The target is the DUF2787 domain-containing protein from Shewanella.

Target sequence: MTIVPYPHLTLPASFYQLLGSYLNQRVEDIKDSETDMITLHFRDPDYSAEDGGFHPVEIGLERQGNDWQLCYLTDFAWSGGPFPELEKEIDFCFSDDRLYHCFIGSCHLTQANELLQTYLQNFISYVQNEVFKVELKLH

Starting minibinder sequence: GLPEMDFSYFRRIAREAEQVDPDDVELNWEMAPRFLLEDGSVAAIALTKSDGEFYVGIMINDDEPHVYRISEAEALLSLAEVLGESMRR

The two are predicted to dock like this:
Amino acid sequence: MTIVPYPHLTLPASFYQLLGSYLNQRVEDIKDSETDMITLHFRDPDYSAEDGGFHPVEIGLERQGNDWQLCYLTDFAWSGGPFPELEKEIDFCFSDDRLYHCFIGSCHLTQANELLQTYLQNFISYVQNEVFKVELKLH
Amino acid sequence: GLPEMDFSYFRRIAREAEQVDPDDVELNWEMAPRFLLEDGSVAAIALTKSDGEFYVGIMINDDEPHVYRISEAEALLSLAEVLGESMRR
Repeated sequence: MTIVPYPHLTLPASFYQLLGSYLNQRVEDIKDSETDMITLHFRDPDYSAEDGGFHPVEIGLERQGNDWQLCYLTDFAWSGGPFPELEKEIDFCFSDDRLYHCFIGSCHLTQANELLQTYLQNFISYVQNEVFKVELKLH
Repeated sequence: GLPEMDFSYFRRIAREAEQVDPDDVELNWEMAPRFLLEDGSVAAIALTKSDGEFYVGIMINDDEPHVYRISEAEALLSLAEVLGESMRR
């Protein structure tokens, strides 16, 4: 199964290869479901407001013919205060060509290329070091 | 332990950017990441946008914060710097 490259920035080839590998592990399930939307969920079971850890990540993919289109990569963090909740911290929205960040607002994604490249290189390294439990959801 | 940070980027911000009154800018210090510096001090770094302007706050050893007005490009670079260091756990 093939991920359509994002047209406005060059993302690491290893990122696309990693996404493709997760889809290929479930290829029959994906074909049988006839779904148009898949989400990948990356979770560090030890991540907590008290001890920190690796922030959860959700990646959205949408069917485009026989291929899959990258829609978003969203990172979450525990909020502060006495009753912490898991909230969106960074949203790289490829569908909108925008970055959304909880504290600095939004901008066009091409303006945030260095941030995106840094994020993806670190994310790929964490996946390769098996810091996450990974779940693929069909919608 | 705290992630270590080469503070040269933020030291340059502190040297070159316009400092503003910390009371004029609301920063979320509870969510601000903290880093161990080479001299053993601990820096907390907070970023925000307020009324169309971008700010970075630096707090050393939880003492009084120093807040700087920065450009949007500098805010994105500051976030990348913070993210790169904090994700090396």

Nothing here is measured, as all structures and effects on binding are computed predictions.

The first candidate carries Met31Arg, and its predicted affinity stands above that of the starting design. Met31, in a binder loop, rests against the target's Phe103. Arginine keeps that contact, reaches the target's Ser79 and forms a salt bridge with its Glu89. The side chain probably suits this site because its long aliphatic stem can stand in for methionine while its charged tip meets an acid. Elsewhere, binder Ala75 and Leu76 gain contact with target Ile104, Leu76 also meets target Ala112, and binder Asn28 leaves Phe103. This candidate becomes the working design.

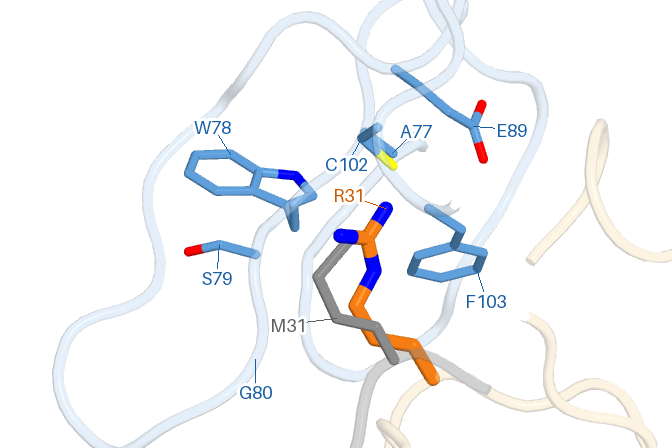
Met31Arg, with the old side chain in gray, the new one in orange and target residues, including Ser79, Glu89 and Phe103, in blue. Dashes in these pictures mark polar contacts in a single prediction; the text counts only contacts that most of the models share.

Applied to this binder, Leu79Asn is predicted to be highly detrimental to binding. Leu79, on the binder's second helix, lies against the target's His101, Ile104 and Leu115. With asparagine, the binder cannot be placed reliably on the target. A likely reason is that a short, polar amide covers this largely nonpolar patch poorly and is costly to remove from water.

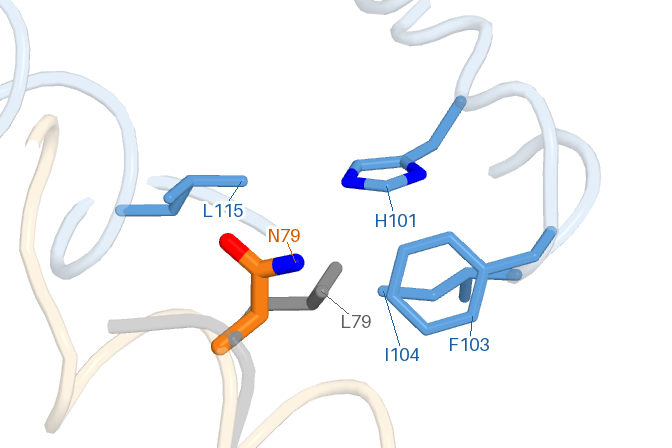
Leu79Asn beside the target's His101, Phe103, Ile104 and Leu115.

Leu76Asp is computed to be a large regression from the working design. One turn earlier on the same helix, Leu76 spans Ile104 and Cys107 in the target's sheet and Gln111 and Ala112 in its helix. The aspartate candidate has no dependable bound arrangement, plausibly because it puts a charge where a hydrocarbon side chain was sheltered.

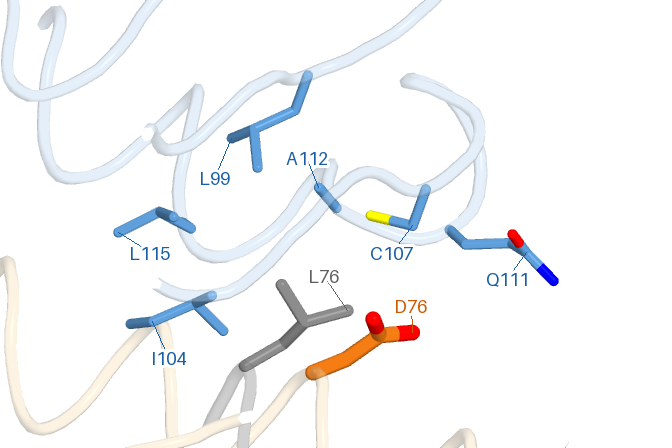
Leu76Asp among the target's Ile104, Cys107, Gln111 and Ala112.

With Arg88His, the binder's modelled hold on the target is neither tighter nor looser. Arg88, at the end of the second helix, touches target Phe54 and shares a backbone hydrogen bond with target Gly53. Histidine makes no lasting contact. Binder Met87 also loses the target's Tyr119 and Tyr126, while binder Ala80 gains its Glu114. The contacts do not explain why these losses cost so little, and arginine stays.

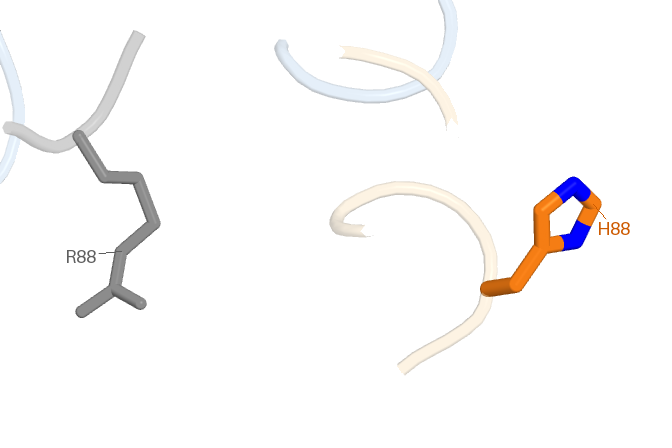
Arg88His, with the old binder laid onto the new pose and no target residue near enough to draw.

Predicted affinity after Leu79His falls far below that of the working design. Leucine's packing against target His101, Ile104 and Leu115 gives way to an uncertain complex. Histidine is closer to leucine in bulk than asparagine is, but it is flat and polar, which suggests that volume alone does not satisfy this site.

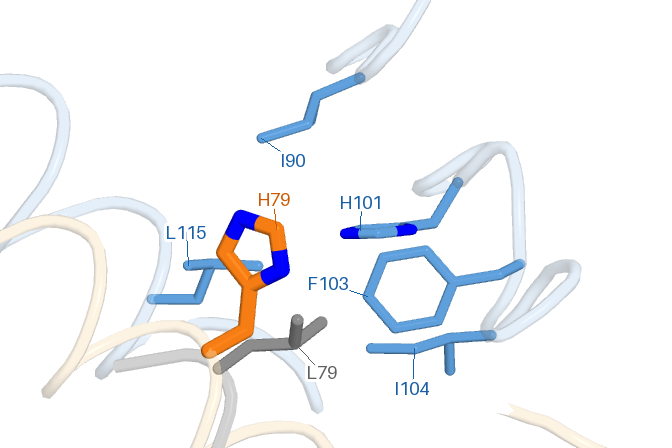
Leu79His near the target's Ile90, His101, Ile104 and Leu115.

Leu79Tyr is expected to harm binding severely. No trustworthy pose emerges to show what replaces leucine's contacts with target His101, Ile104 and Leu115. Tyrosine offers ample nonpolar surface, but on a long, rigid ring ending in a hydroxyl. Together, the three replacements imply that the site favors both the shape and the aliphatic character of leucine.

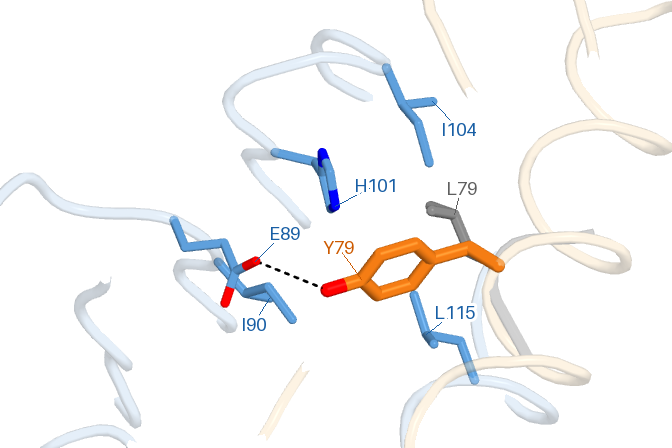
Leu79Tyr with the target's Glu89, Ile90, His101, Ile104 and Leu115.

Leu76Phe is a predicted step back from the working design. The ring keeps leucine's contacts with target Ile104 and Cys107 and adds Leu99, but gives up Gln111 and Ala112 on the target's helix. Binder Ala75 also loses Ile104. A hydrophobic replacement costs less than aspartate, yet the branched leucine seems better shaped to touch sheet and helix at once.

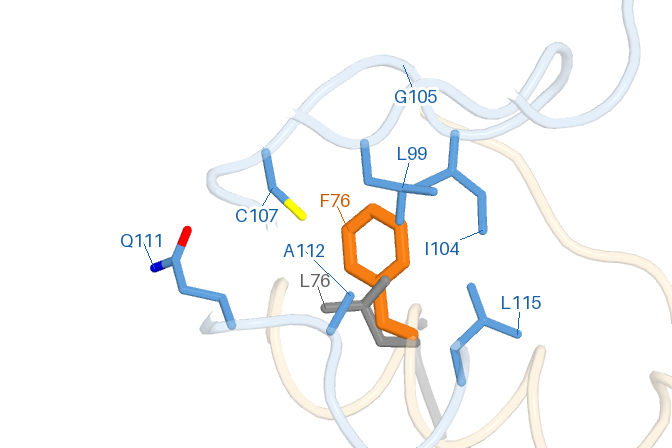
Leu76Phe among the target's Leu99, Ile104, Cys107, Gln111 and Ala112.

The change Ala80Tyr leaves the computed hold on the target much looser. Ala80, in the second helix, sets its methyl group against target Leu115, and with tyrosine the binding mode is unresolved. The binder and target helices probably approach too closely here to admit a large ring.

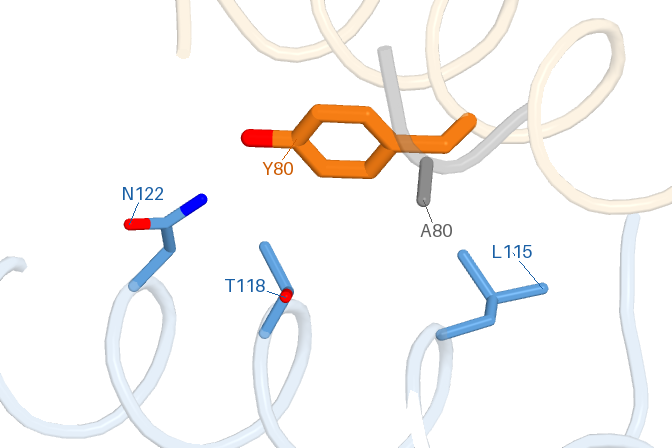
Ala80Tyr beside the target's Leu115, Thr118 and Asn122.

After Ala75Tyr, modelled affinity stands far below that of the working design. Ala75, also on the second helix, touches target Ile104, and the tyrosine candidate finds no convincing placement. Since binder Leu76 and Leu79 lean on the same isoleucine, added bulk may disturb several contacts together.

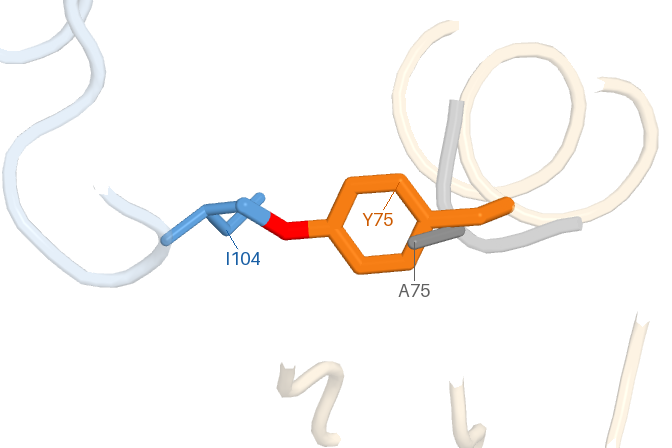
Ala75Tyr next to the target's Ile104.

Applied to the working design, Leu83Ser is predicted to be roughly neutral. Leu83, further along the second helix, meets the target's helical Leu115, Thr118 and Tyr119. Serine gives up this packing and makes a backbone-mediated hydrogen bond with target Asn122. Binder Arg89 gains a similar bond with target Tyr47, while binder Ala75 and Met87 lose Ile104 and Asn122, respectively. The new bonds may offset the lost packing, or leucine may be an imperfect fit to begin with. The change is not kept.

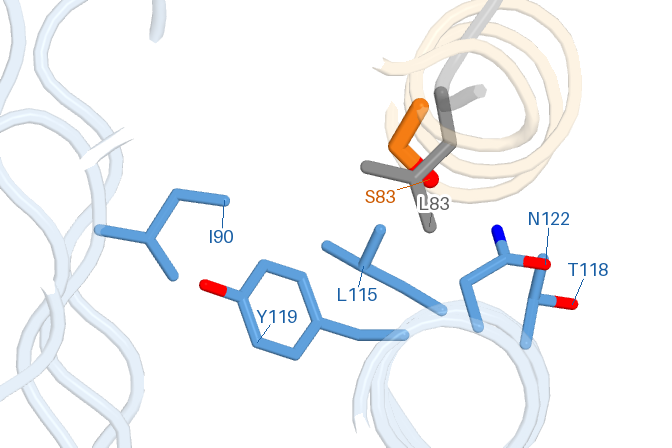
Leu83Ser facing the target's Leu115, Thr118, Tyr119 and Asn122.

Ala75Phe marks a steep predicted decline from the working design. In place of alanine's contact with target Ile104, there is no well-defined complex. Phenylalanine lacks tyrosine's hydroxyl and fares similarly, so the size of the ring is the likelier problem.

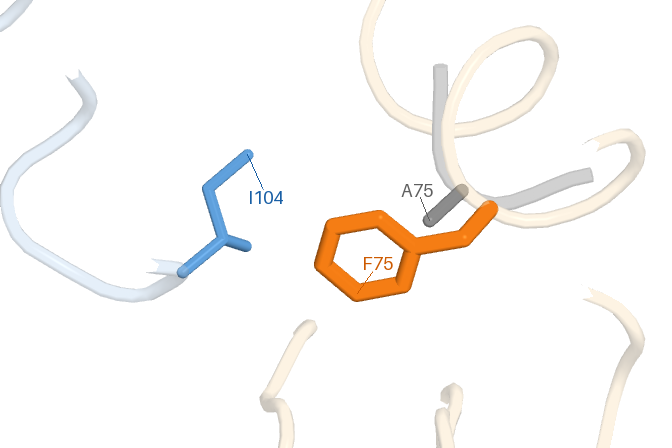
Ala75Phe next to the target's Ile104.

With Glu72Ser, the binder's expected grip is far looser. Glu72, early in the second helix, hydrogen-bonds to target Gln111, whereas the serine candidate cannot be positioned with confidence. Serine is probably too short to reach that partner and is less favorable in a helix, although one lost bond hardly accounts for so large an effect.

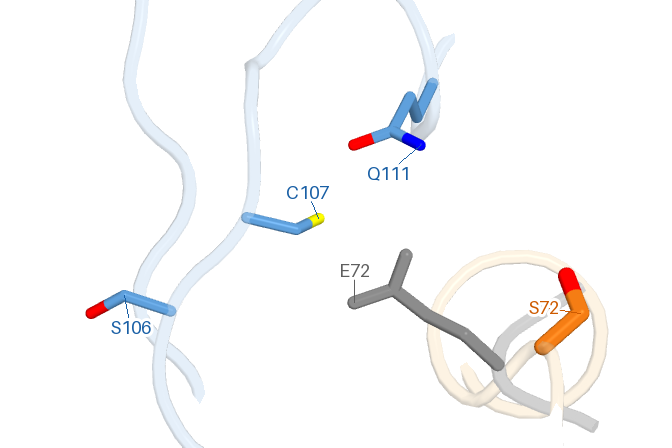
Glu72Ser laid onto the earlier design's pose, with the target's Ser106, Cys107 and Gln111.

Computed affinity after Arg88Tyr is about level with that of the working design. Tyrosine only grazes target Gly52 and Gly53, losing arginine's backbone bond to Gly53 and its contact with target Phe54. Meanwhile, binder Ala80 gains target Glu114, and binder Leu83 gains a backbone hydrogen bond to target Asn122. As with histidine, the identity of this side chain appears to matter little, and Arg88 is retained.

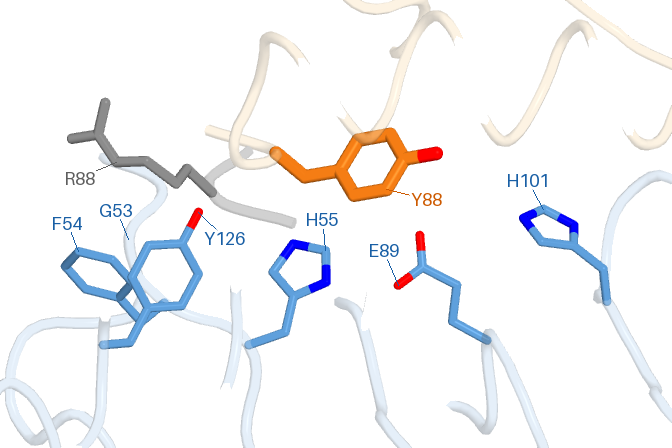
Arg88Tyr near the target's Gly53, Phe54, His55 and Tyr126.

Phe54Asn is predicted to be detrimental to binding. The binder's Phe54, on its third strand, lies against target Ile104, which asparagine scarcely reaches. Binder Arg31 also loses target Phe103, and the bond from binder Glu72 to target Gln111 disappears. The ring may therefore both cover Ile104 and help to seat the surrounding interface.

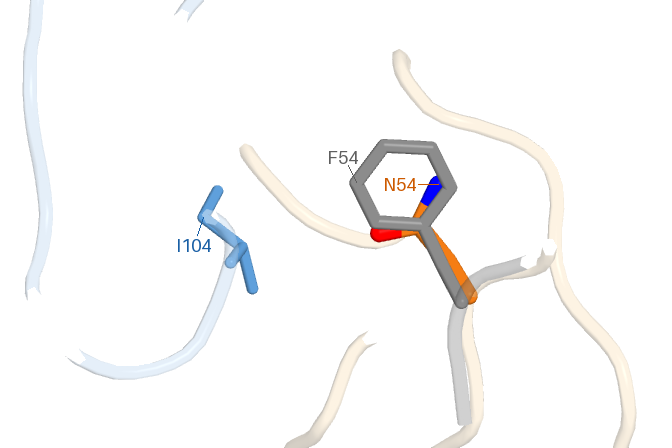
The binder's Phe54Asn beside the target's Ile104.

Leu76Pro is modelled as a major regression from the working design. No reliable complex replaces the one in which leucine touches target Ile104, Cys107, Gln111 and Ala112. Proline lacks both leucine's reach and a backbone amide hydrogen, so it probably distorts the helix as well as removing packing.

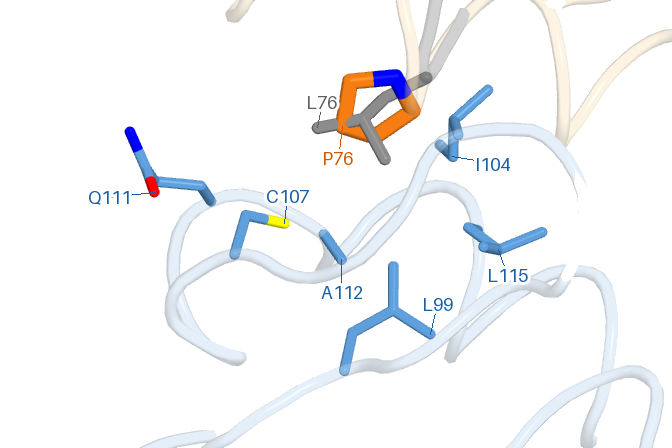
Leu76Pro among the target's Ile104, Cys107, Gln111 and Ala112.

The change Leu83Val makes the predicted hold on the target tighter. Valine touches the same target residues as leucine, namely Leu115, Thr118 and Tyr119, so the differences lie elsewhere. Binder Gly84 gains a backbone hydrogen bond to target Tyr126, and binder Ala80 and Asn28 meet target Glu114 and Phe103, respectively, although binder Ala75 loses Ile104. A shorter nonpolar side chain may let the helices settle closer without sacrificing packing. Val83 joins Arg31 in the working design.

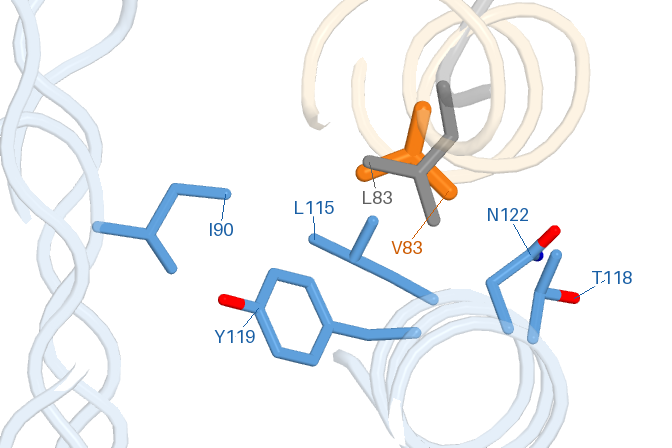
Leu83Val facing the target's Leu115, Thr118 and Tyr119.

Expected affinity after Val83Thr stands below that of the new working design. Threonine still touches target Leu115, Thr118 and Tyr119. However, binder Met87 loses target Phe123, binder Arg89 loses its backbone bond with target Gly53, and binder Leu47 replaces Asn28 against target Phe103. Because threonine nearly matches valine in shape, the cost probably comes from placing a hydroxyl where a methyl group was packed.

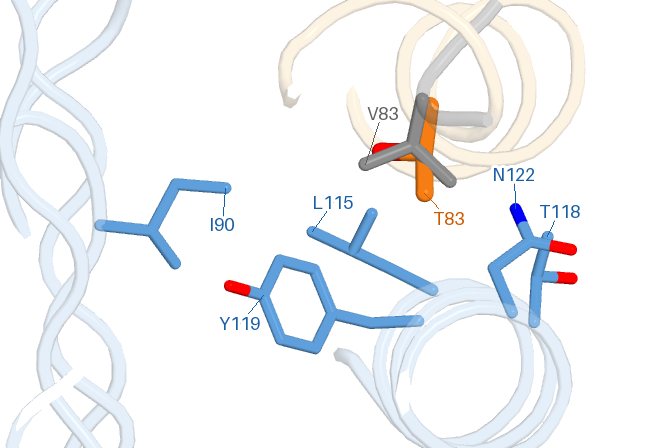
Val83Thr with the target's Leu115, Thr118, Tyr119 and Asn122.

Applied to this binder, Val83Gln is computed to weaken binding. Glutamine also retains target Leu115, Thr118 and Tyr119, but binder Gly84 loses its bond to target Tyr126 and binder Asn28 leaves Phe103. The series suggests that position 83 tolerates several side chains and does best with one that is both compact and nonpolar. Leucine, serine, threonine and glutamine each lack at least one of these properties.

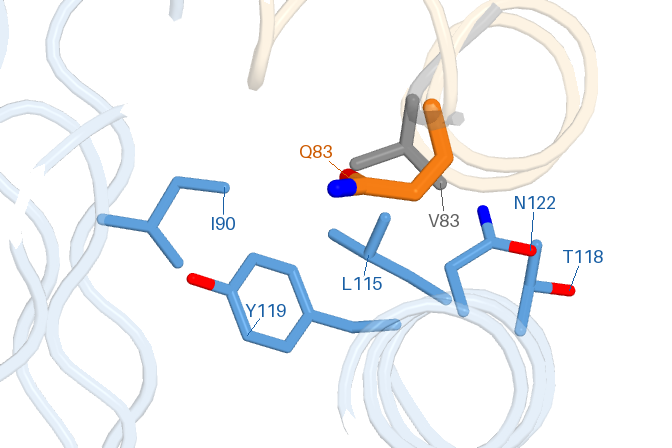
Val83Gln with the target's Leu115, Thr118, Tyr119 and Asn122.

Leu47Val is a predicted improvement on the working design. On the binder's second strand, leucine and valine alike only brush target Phe103 and Ile104, and the one other difference is that binder Asn28 loses Phe103. The contacts do not explain the gain, though valine's preference for strands may help the binder's own fold. The change is kept.

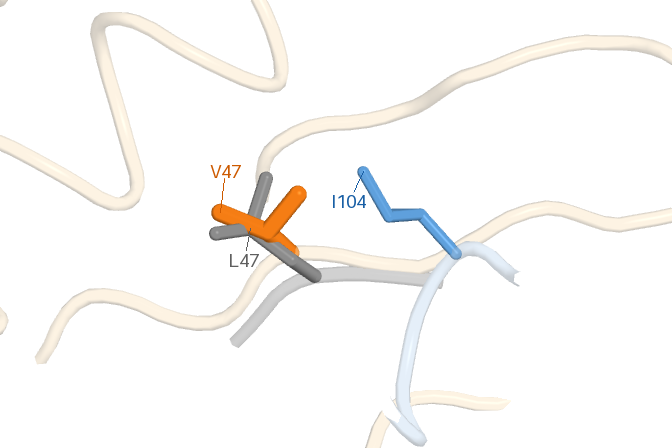
Leu47Val near the target's Ile104.

The best design overall is Met31Arg + Leu47Val + Leu83Val, which is predicted to bind far better than the starting design.

Final sequence: GLPEMDFSYFRRIAREAEQVDPDDVELNWERAPRFLLEDGSVAAIAVTKSDGEFYVGIMINDDEPHVYRISEAEALLSLAEVVGESMRR

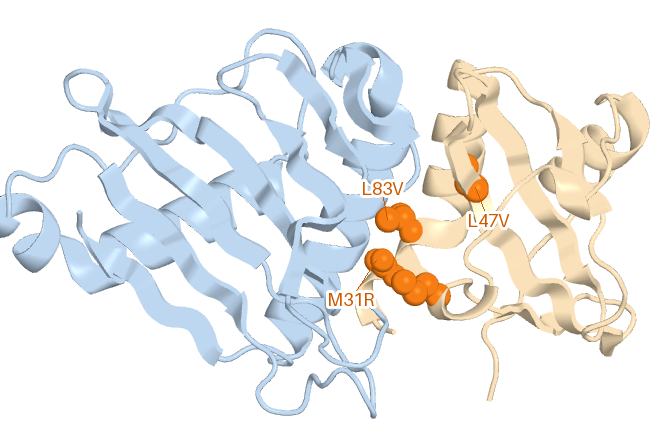
The whole final complex, with the target in pale blue, the binder in pale orange and the side chains of Met31Arg + Leu47Val + Leu83Val as orange spheres.

Against this target, the predictions favor a binder helix whose closely fitted nonpolar face runs from the target's Ile104 across Leu115 to Tyr119. On the binder, Leu76 and Leu79 are central to that face, and both do better than every replacement tried. Positions 75 and 80 favor the small alanine over aromatic rings, and position 83 favors the compact, nonpolar valine. Binder Met87 extends the face toward target Phe123 and Tyr126, although no change tests its importance. In the binder's sheet, Phe54 is preferred for covering target Ile104, and valine is preferred to leucine at position 47.

Around this core, the predictions favor long, charged binder side chains that reach a partner, with Arg31 meeting target Glu89 and Glu72 meeting target Gln111. Position 88 is permissive. The changes to avoid are polar or aromatic residues at 76 and 79, proline at 76, large rings at 75 and 80, short polar residues at 54 and 72, and polar replacements for Val83.